Target, a cystatin domain-containing protein from the IRL clade (possibly a single domain of it): MKFQTLILLTLLLIASVSARKLSSPQAGGYSPIEDINDSHVIEIANFAVTQYDKQSGAKLKLNKVIKGESQVVAGTNYHLTLSAGEGSVSKIYEAVVYEKLWLHFRNLTSFEPAQA

Starting nanobody (VHH): EVQLVESGGGVVQPGRSLRLSCAASGFTLSDYSMHWVRQAPGKGLEWIGNISDDGDTYGNPSLKSLVTISRDDSTNTLYLQMNSLRAEDTAIYYCAREDEDRFAMDFDYWGKGTLVTVSS

Computed backbone of the complex, before any changes:
Amino acid sequence: MKFQTLILLTLLLIASVSARKLSSPQAGGYSPIEDINDSHVIEIANFAVTQYDKQSGAKLKLNKVIKGESQVVAGTNYHLTLSAGEGSVSKIYEAVVYEKLWLHFRNLTSFEPAQA
Amino acid sequence: EVQLVESGGGVVQPGRSLRLSCAASGFTLSDYSMHWVRQAPGKGLEWIGNISDDGDTYGNPSLKSLVTISRDDSTNTLYLQMNSLRAEDTAIYYCAREDEDRFAMDFDYWGKGTLVTVSS
């Protein structure tokens, strides 16, 4: 049970009471990326893999983005689960990238295997 | 006192256009990068885009909505033009001011938001 009318009433009440601060993402402040194949999401994923290769000496190539979340700050934090590999060997990684698009700025915050 | 007041929200039919306004007081709008952010029911925040102090605009490249950001320096007002509205554009729309410290990760002032409902 959940339709636009009920959602709108809930949203209206929340907005009336606590408009306010986007400067601190709350617990769960990340939101799912709806289109994981969006070209900008793929661009961020490739940036993460390329930066990791530069920092580590690895030769990974992005296979695909599996899922992701983004978080609005003054900028965007991307948390991506992606598949990348070398040759026939691939693994799943978790990458975090911060982007201020209007300043042409990206920074790879972390890049780690998702599973041991 | 810095204030941001959004207006222009309401109920509109799909396919129509709507322009939101953000009236700024207590500061000169064109001295800051100004942003639009929205929150759909039950979802997190979505960055729409900004207009920089030099007038350049940048949009969220992942946003499917047809939007244009502009400002009128003579009235100290920020605008969001939304075209071909869809049900997915239903949200509370906020304007926000970026901190002058380019390394700050926070917006320093927010409006209270204006509700846009896209419904037949």
């Amino acid at each position: 049970m959940k339709f636009q009318t009920l959602i709108l009433l809930t949203l209206l009440l929340i907005a009336s009471v606590s408009a306010r601060k986007l400067s601190s993402p709350q617990a769960g402040g990340y939101s799912p990326i709806e289109d994981i194949n969006d070209s900008h999401v793929i661009e961020i994923a490739n940036f993460a893999v390329t930066q990791y290769d530069k920092q580590s000496g690895a030769k990974l190539k992005l296979n695909k983005v599996i899922k992701g979340e983004s978080q609005v700050v003054a900028g965007t934090n991307y948390h991506l689960t992606l598949s990348a590999g070398e040759g026939s060997v691939s693994k799943i990684y978790e990458a975090v990238v911060y982007e201020k698009l209007w300043l042409h700025f990206r920074n790879l915050t972390s890049f780690e295997p998702a599973q041991a | 006192e810095v204030q941001l007041v959004e207006s222009g929200g309401g109920v509109v039919q799909p396919g129509r256009s709507l322009r939101l306004s953000c009236a700024a007081s207590g500061f000169t709008l064109s001295d800051y990068s100004m942003h639009w952010v929205r929150q759909a029911p039950g979802k997190g925040l979505e960055w729409i885009g900004n207009i920089s102090d030099d007038g350049d605009t940048y949009g969220n490249p992942s946003l499917k909505s047809l939007v244009t950001i502009s400002r009128d320096d003579s009235t100290n007002t920020l605008y969001l033009q939304m075209n071909s509205l869809r049900a997915e554009d239903t949200a509370i729309y906020y304007c926000a001011r970026e901190d002058e410290d380019r390394f700050a990760m926070d917006f320093d002032y927010w409006g209270k938001g204006t509700l846009v409902t896209v419904s037949s």

The site on the target included L101, W102 and L103 in a helical segment, flanked by strand residues Y98, K100 and F105. It also took in the nonpolar stretch V72, V73 and A74, and the acidic residues E34 and D38. Numbering is sequential along each chain and follows no antibody scheme. All structures and outcomes were computed rather than measured, with each effect judged by comparing predicted interfaces. Every replacement was made in the binder, starting from the running best.

## Variant 1: position 50

Replacing N with Y at position 50, in CDR2, ranked worse. N50 had rested against target W102, and the variant could not be placed reliably on the target. The rigid ring may have been hard to accommodate.

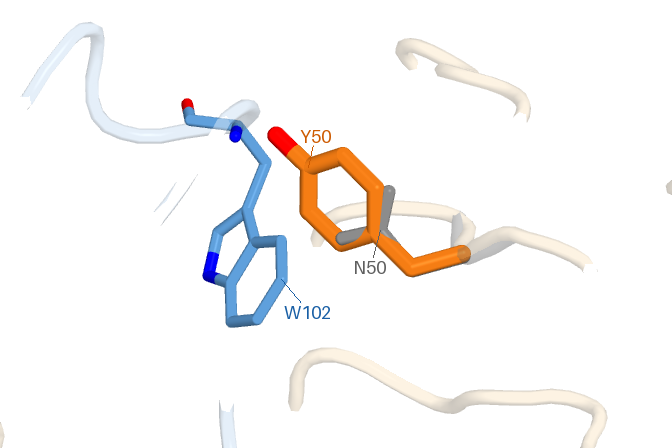
N to Y at position 50 near target W102, overlaid on the earlier pose, with the old side chain gray, the new one orange and the target blue. The close-ups each come from a single predicted structure, whose polar contacts are dashed; the text counts only contacts that most of the models share.

## Variant 2: position 106

D to G at position 106, in CDR3, also ranked worse. D106 had only grazed target A74, too little to explain why the pose became uncertain. Glycine may have loosened the loop.

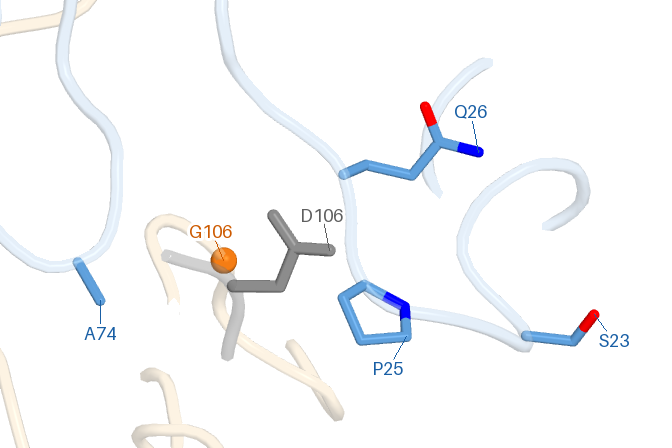
D to G at position 106, with target S23, P25, Q26 and A74.

## Variant 3: positions 58 and 98

Together, Y to F at position 58 (CDR2) and E to K at position 98 (CDR3) ranked far worse. Both original residues had lain against target W102, and E98 had also formed a hydrogen bond to it and a salt bridge with target K100. No dependable pose emerged. Repulsion between the lysines was plausible, but neither replacement was tested alone.

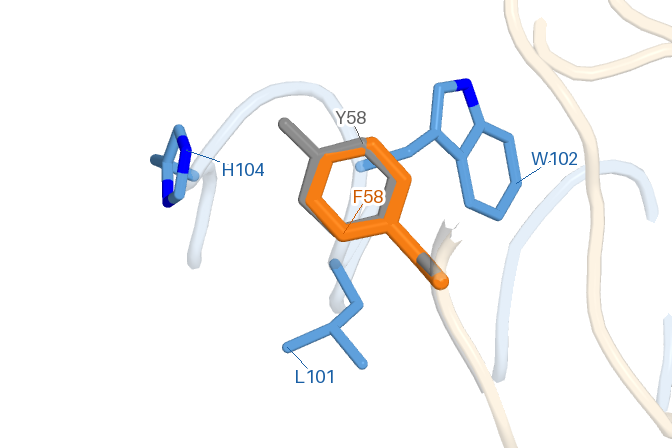
Y to F at position 58, overlaid on the earlier pose, with target L101, W102 and H104.

## Variant 4: position 50

N to M at position 50 left the ranking about level and was not kept. The flexible methionine preserved contact with target W102, although the pose shifted and binder G44 lost its backbone hydrogen bond to target S31.

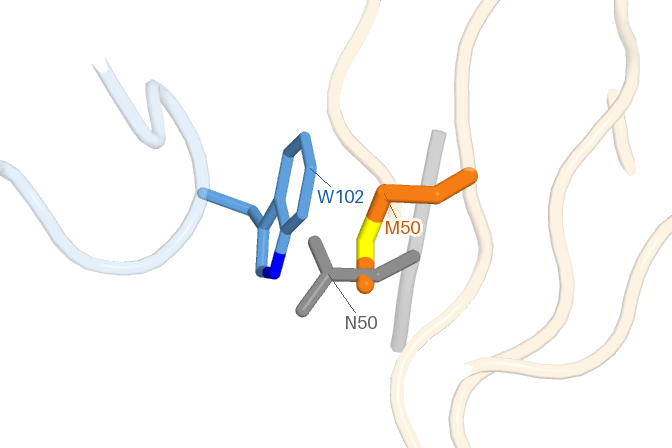
N to M at position 50, beside target W102.

## Variant 5: positions 50 and 52

Combining N to Y at position 50 with S to M at position 52, both in CDR2, ranked worse. N50 had touched target W102, while S52 had lacked a steady partner. The pose was uncertain, as with Y50 alone, so the methionine's effect remained unclear.

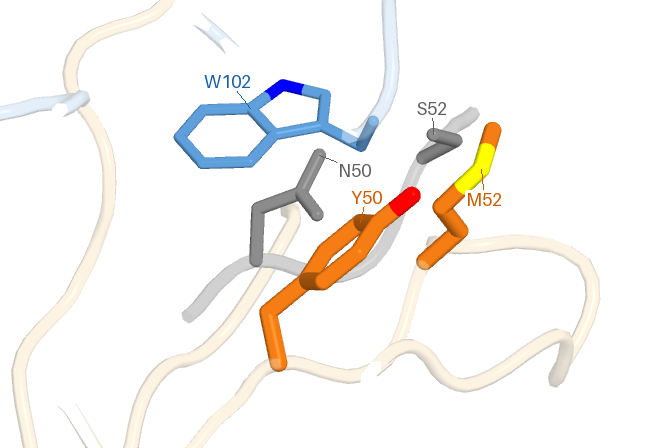
N to Y at position 50 and S to M at position 52, near target W102.

## Variant 6: position 105

M to R at position 105, in CDR3, ranked far better and became the running best. Both residues made a backbone-to-backbone hydrogen bond with target A74 and leaned on target Y98, so the contacts did not explain the gain. Arginine's flat, charged end can interact favorably with an aromatic ring, which may have suited that tyrosine.

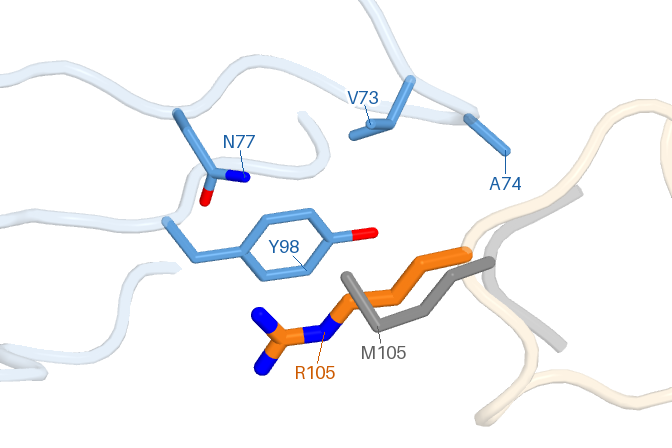
M to R at position 105, with target V73, A74, N77 and Y98.

## Variant 7: position 98

With E to D at position 98, the design ranked far worse. Aspartate kept the salt bridge to target K100 and the hydrogen bond to target W102, but no longer packed against that ring. Neighboring CDR3 contacts rearranged: several formed, while binder R102 lost its backbone hydrogen bond to target K100. Glutamate's length therefore seemed to matter as well as its charge.

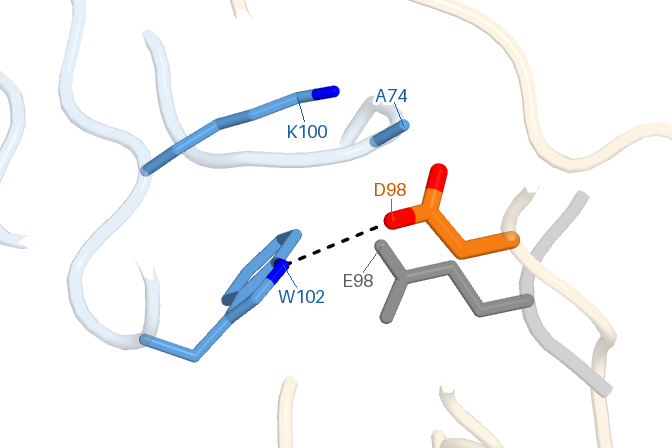
E to D at position 98, with target A74, K100 and W102.

## Variant 8: position 102

R to Y at position 102, in CDR3, ranked worse. Binder R102 had made a backbone hydrogen bond to target K100, which the tyrosine only brushed. Binder A104 lost its bond to the same lysine, suggesting a disturbed loop.

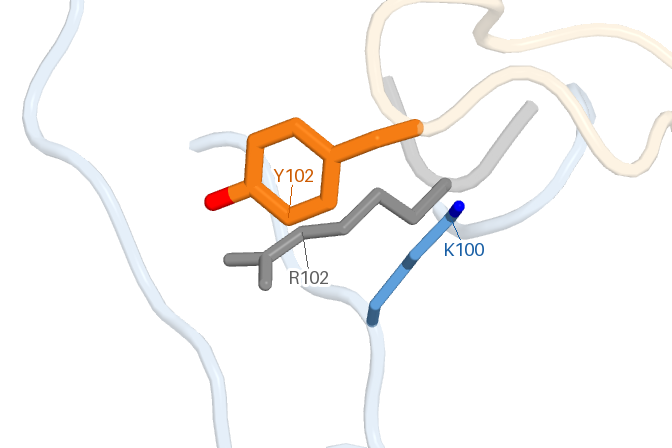
R to Y at position 102, beside target K100.

## Variant 9: position 105

A worse ranking followed R to V at position 105. The backbone bond to target A74 and the contact with target Y98 both persisted. The loss may instead have reflected valine's shorter reach or lack of charge.

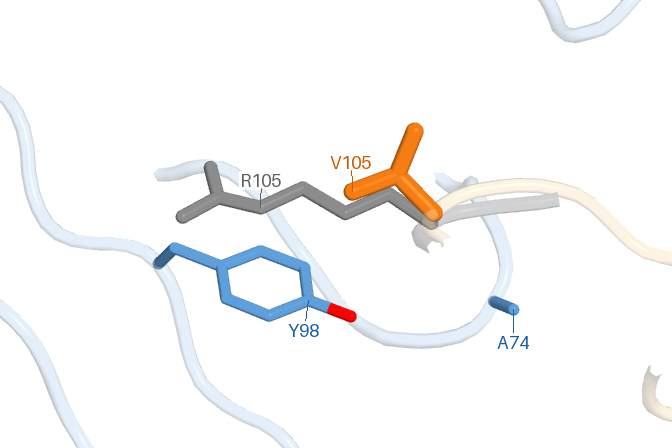
R to V at position 105, overlaid in the new pose, with target A74 and Y98.

## Variant 10: position 105

R to I at position 105 ranked far worse, again with the contacts to target A74 and Y98 intact. Methionine, valine and isoleucine had all trailed arginine, suggesting that nonpolar packing alone did not account for its advantage.

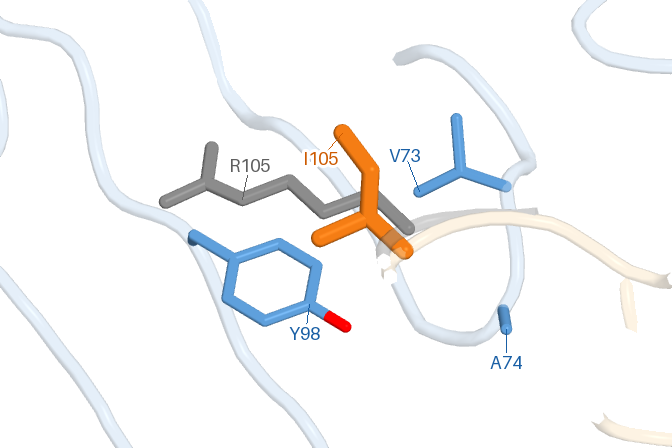
R to I at position 105, overlaid in the new pose, with target V73, A74 and Y98.

## Variant 11: positions 33 and 101

Pairing S to R at position 33 (CDR1) with D to E at position 101 (CDR3) ranked far worse. R33 settled against target W102, which serine had scarcely reached, and E101 grazed target K100, where D101 had made no steady contact. Binder F103 and R105 also gained packing on target F105 and V73, respectively. These additions did not explain the drop, though a positive charge near target W102 and K100 may have been costly.

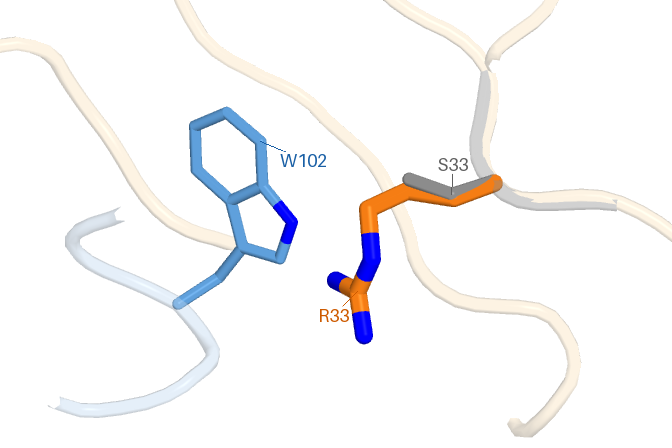
S to R at position 33, overlaid in the new pose, beside target W102.

## Variant 12: positions 33 and 101

S to F at position 33 with D to E at position 101 ranked better, and both were carried forward. F33 turned serine's glancing contact with target W102 into packing, while position 101 had no steady partner before or after. Since the previous variant also carried E101, phenylalanine was preferred to arginine at position 33. The gain over the running best, however, could not be assigned to either replacement alone.

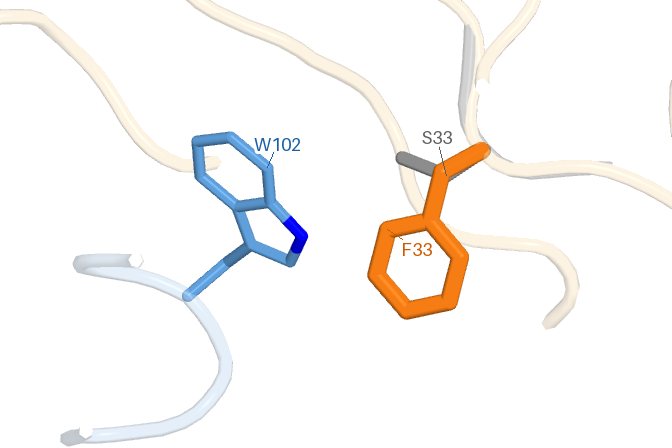
S to F at position 33, overlaid in the new pose, beside target W102.

## Variant 13: position 33

Changing F to L at position 33 ranked worse. Leucine still met target W102, and binder F103 gained contact with target F105, but binder E98 lost its hydrogen bond to the tryptophan. An aromatic ring may have held that residue in a more favorable position.

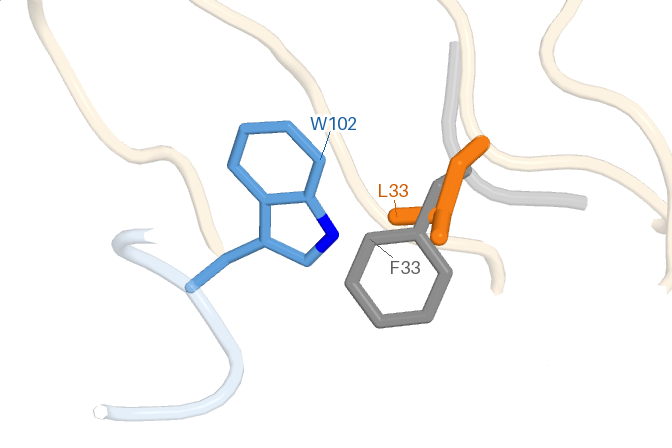
F to L at position 33, beside target W102.

## Variant 14: position 107

The design ranked far worse with F to H at position 107, in CDR3. F107 had covered target V73 and A74, whereas the variant had no reliable placement. The smaller, more polar histidine was probably a poor match for this nonpolar patch.

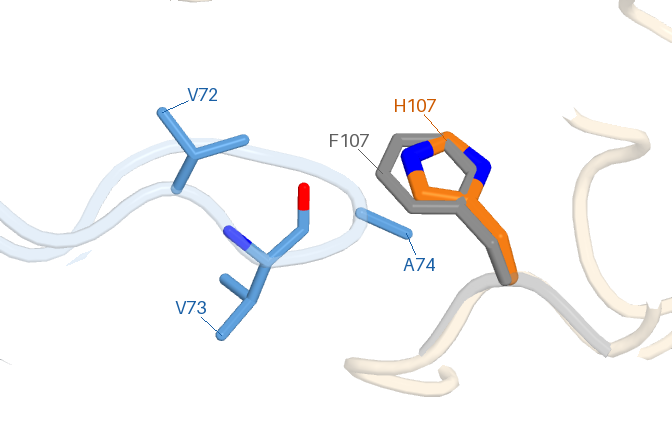
F to H at position 107, overlaid on the earlier pose, with target V72, V73 and A74.

## Variant 15: position 52

S to I at position 52 ranked better and joined the running best. Serine had made no lasting contact, but isoleucine reached target W102, probably extending the nonpolar surface around its ring.

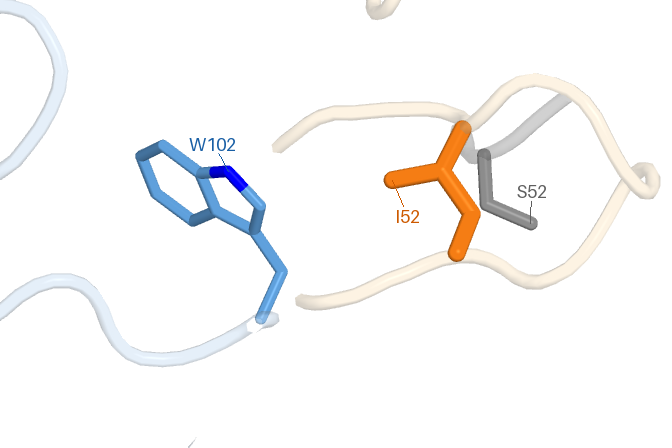
S to I at position 52, beside target W102.

## Variant 16: position 98

E to V at position 98 ranked worse. Valine retained contact with target A74 but lost the salt bridge to target K100, along with the packing and hydrogen bond to target W102. Binder E100 took over the polar interactions and binder F107 gained contact with target V72, which may have limited the damage.

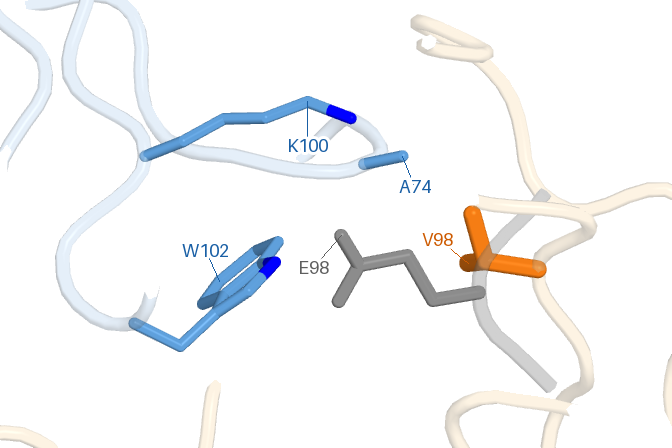
E to V at position 98, with target A74, K100 and W102.

## Variant 17: positions 102 and 105

R to V at position 102 together with R to W at position 105 ranked worse. V102 lost the arginine's backbone bond to target K100 and its packing on target L103. W105 kept the contacts with target A74 and Y98 and added target L22. The losses at position 102 offered one explanation, but the two effects were not separated.

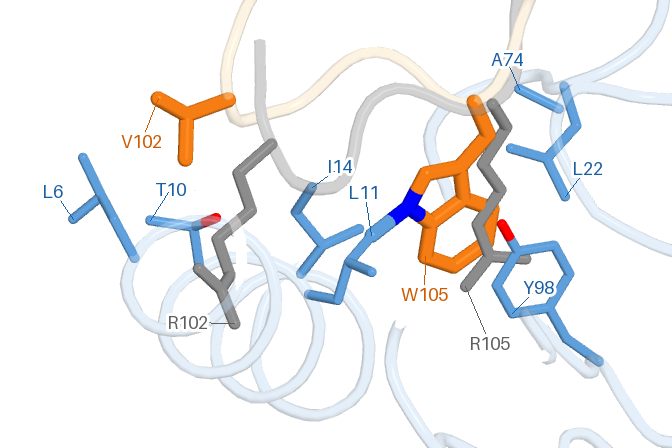
R to W at position 105 and R to V at position 102, overlaid in the new pose, with target residues including L22, A74 and Y98.

## The resulting design

Variant 15 was the best overall and ranked far better than the start, with a confidently predicted interface. It carried S to F at position 33, S to I at position 52, D to E at position 101 and M to R at position 105.

Final sequence: EVQLVESGGGVVQPGRSLRLSCAASGFTLSDYFMHWVRQAPGKGLEWIGNIIDDGDTYGNPSLKSLVTISRDDSTNTLYLQMNSLRAEDTAIYYCAREDEERFARDFDYWGKGTLVTVSS

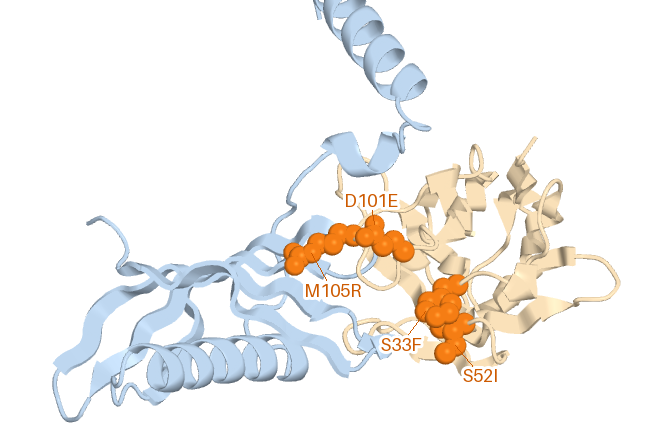
The final complex, with the target pale blue, the binder pale orange and the side chains that differ from the start as orange spheres.

## What the predictions favored

The predictions favored a binder that surrounded target W102, using F33, H35, W47, N50, I52, Y58 and E98. An aromatic ring suited position 33, and a branched nonpolar side chain suited position 52. Position 98 did best with glutamate, which both packed on the tryptophan and paired with target K100.

Around target V72 to A74, the preferred design offered nonpolar side chains: F107 from CDR3, and V37, L45 and W47 from the framework. Arginine was favored at position 105, beside target Y98. Backbone hydrogen bonds linked binder R102 and A104 to target K100, and binder R105 to target A74. Binder K43 and D99 formed salt bridges with target E34 and R20, respectively, though neither position was varied.

The replacements to avoid were tyrosine at position 50 or 102, arginine or leucine at 33, a shorter or uncharged residue at 98, aliphatic residues at 105, glycine at 106 and histidine at 107. Added contacts alone did not ensure a better predicted interface.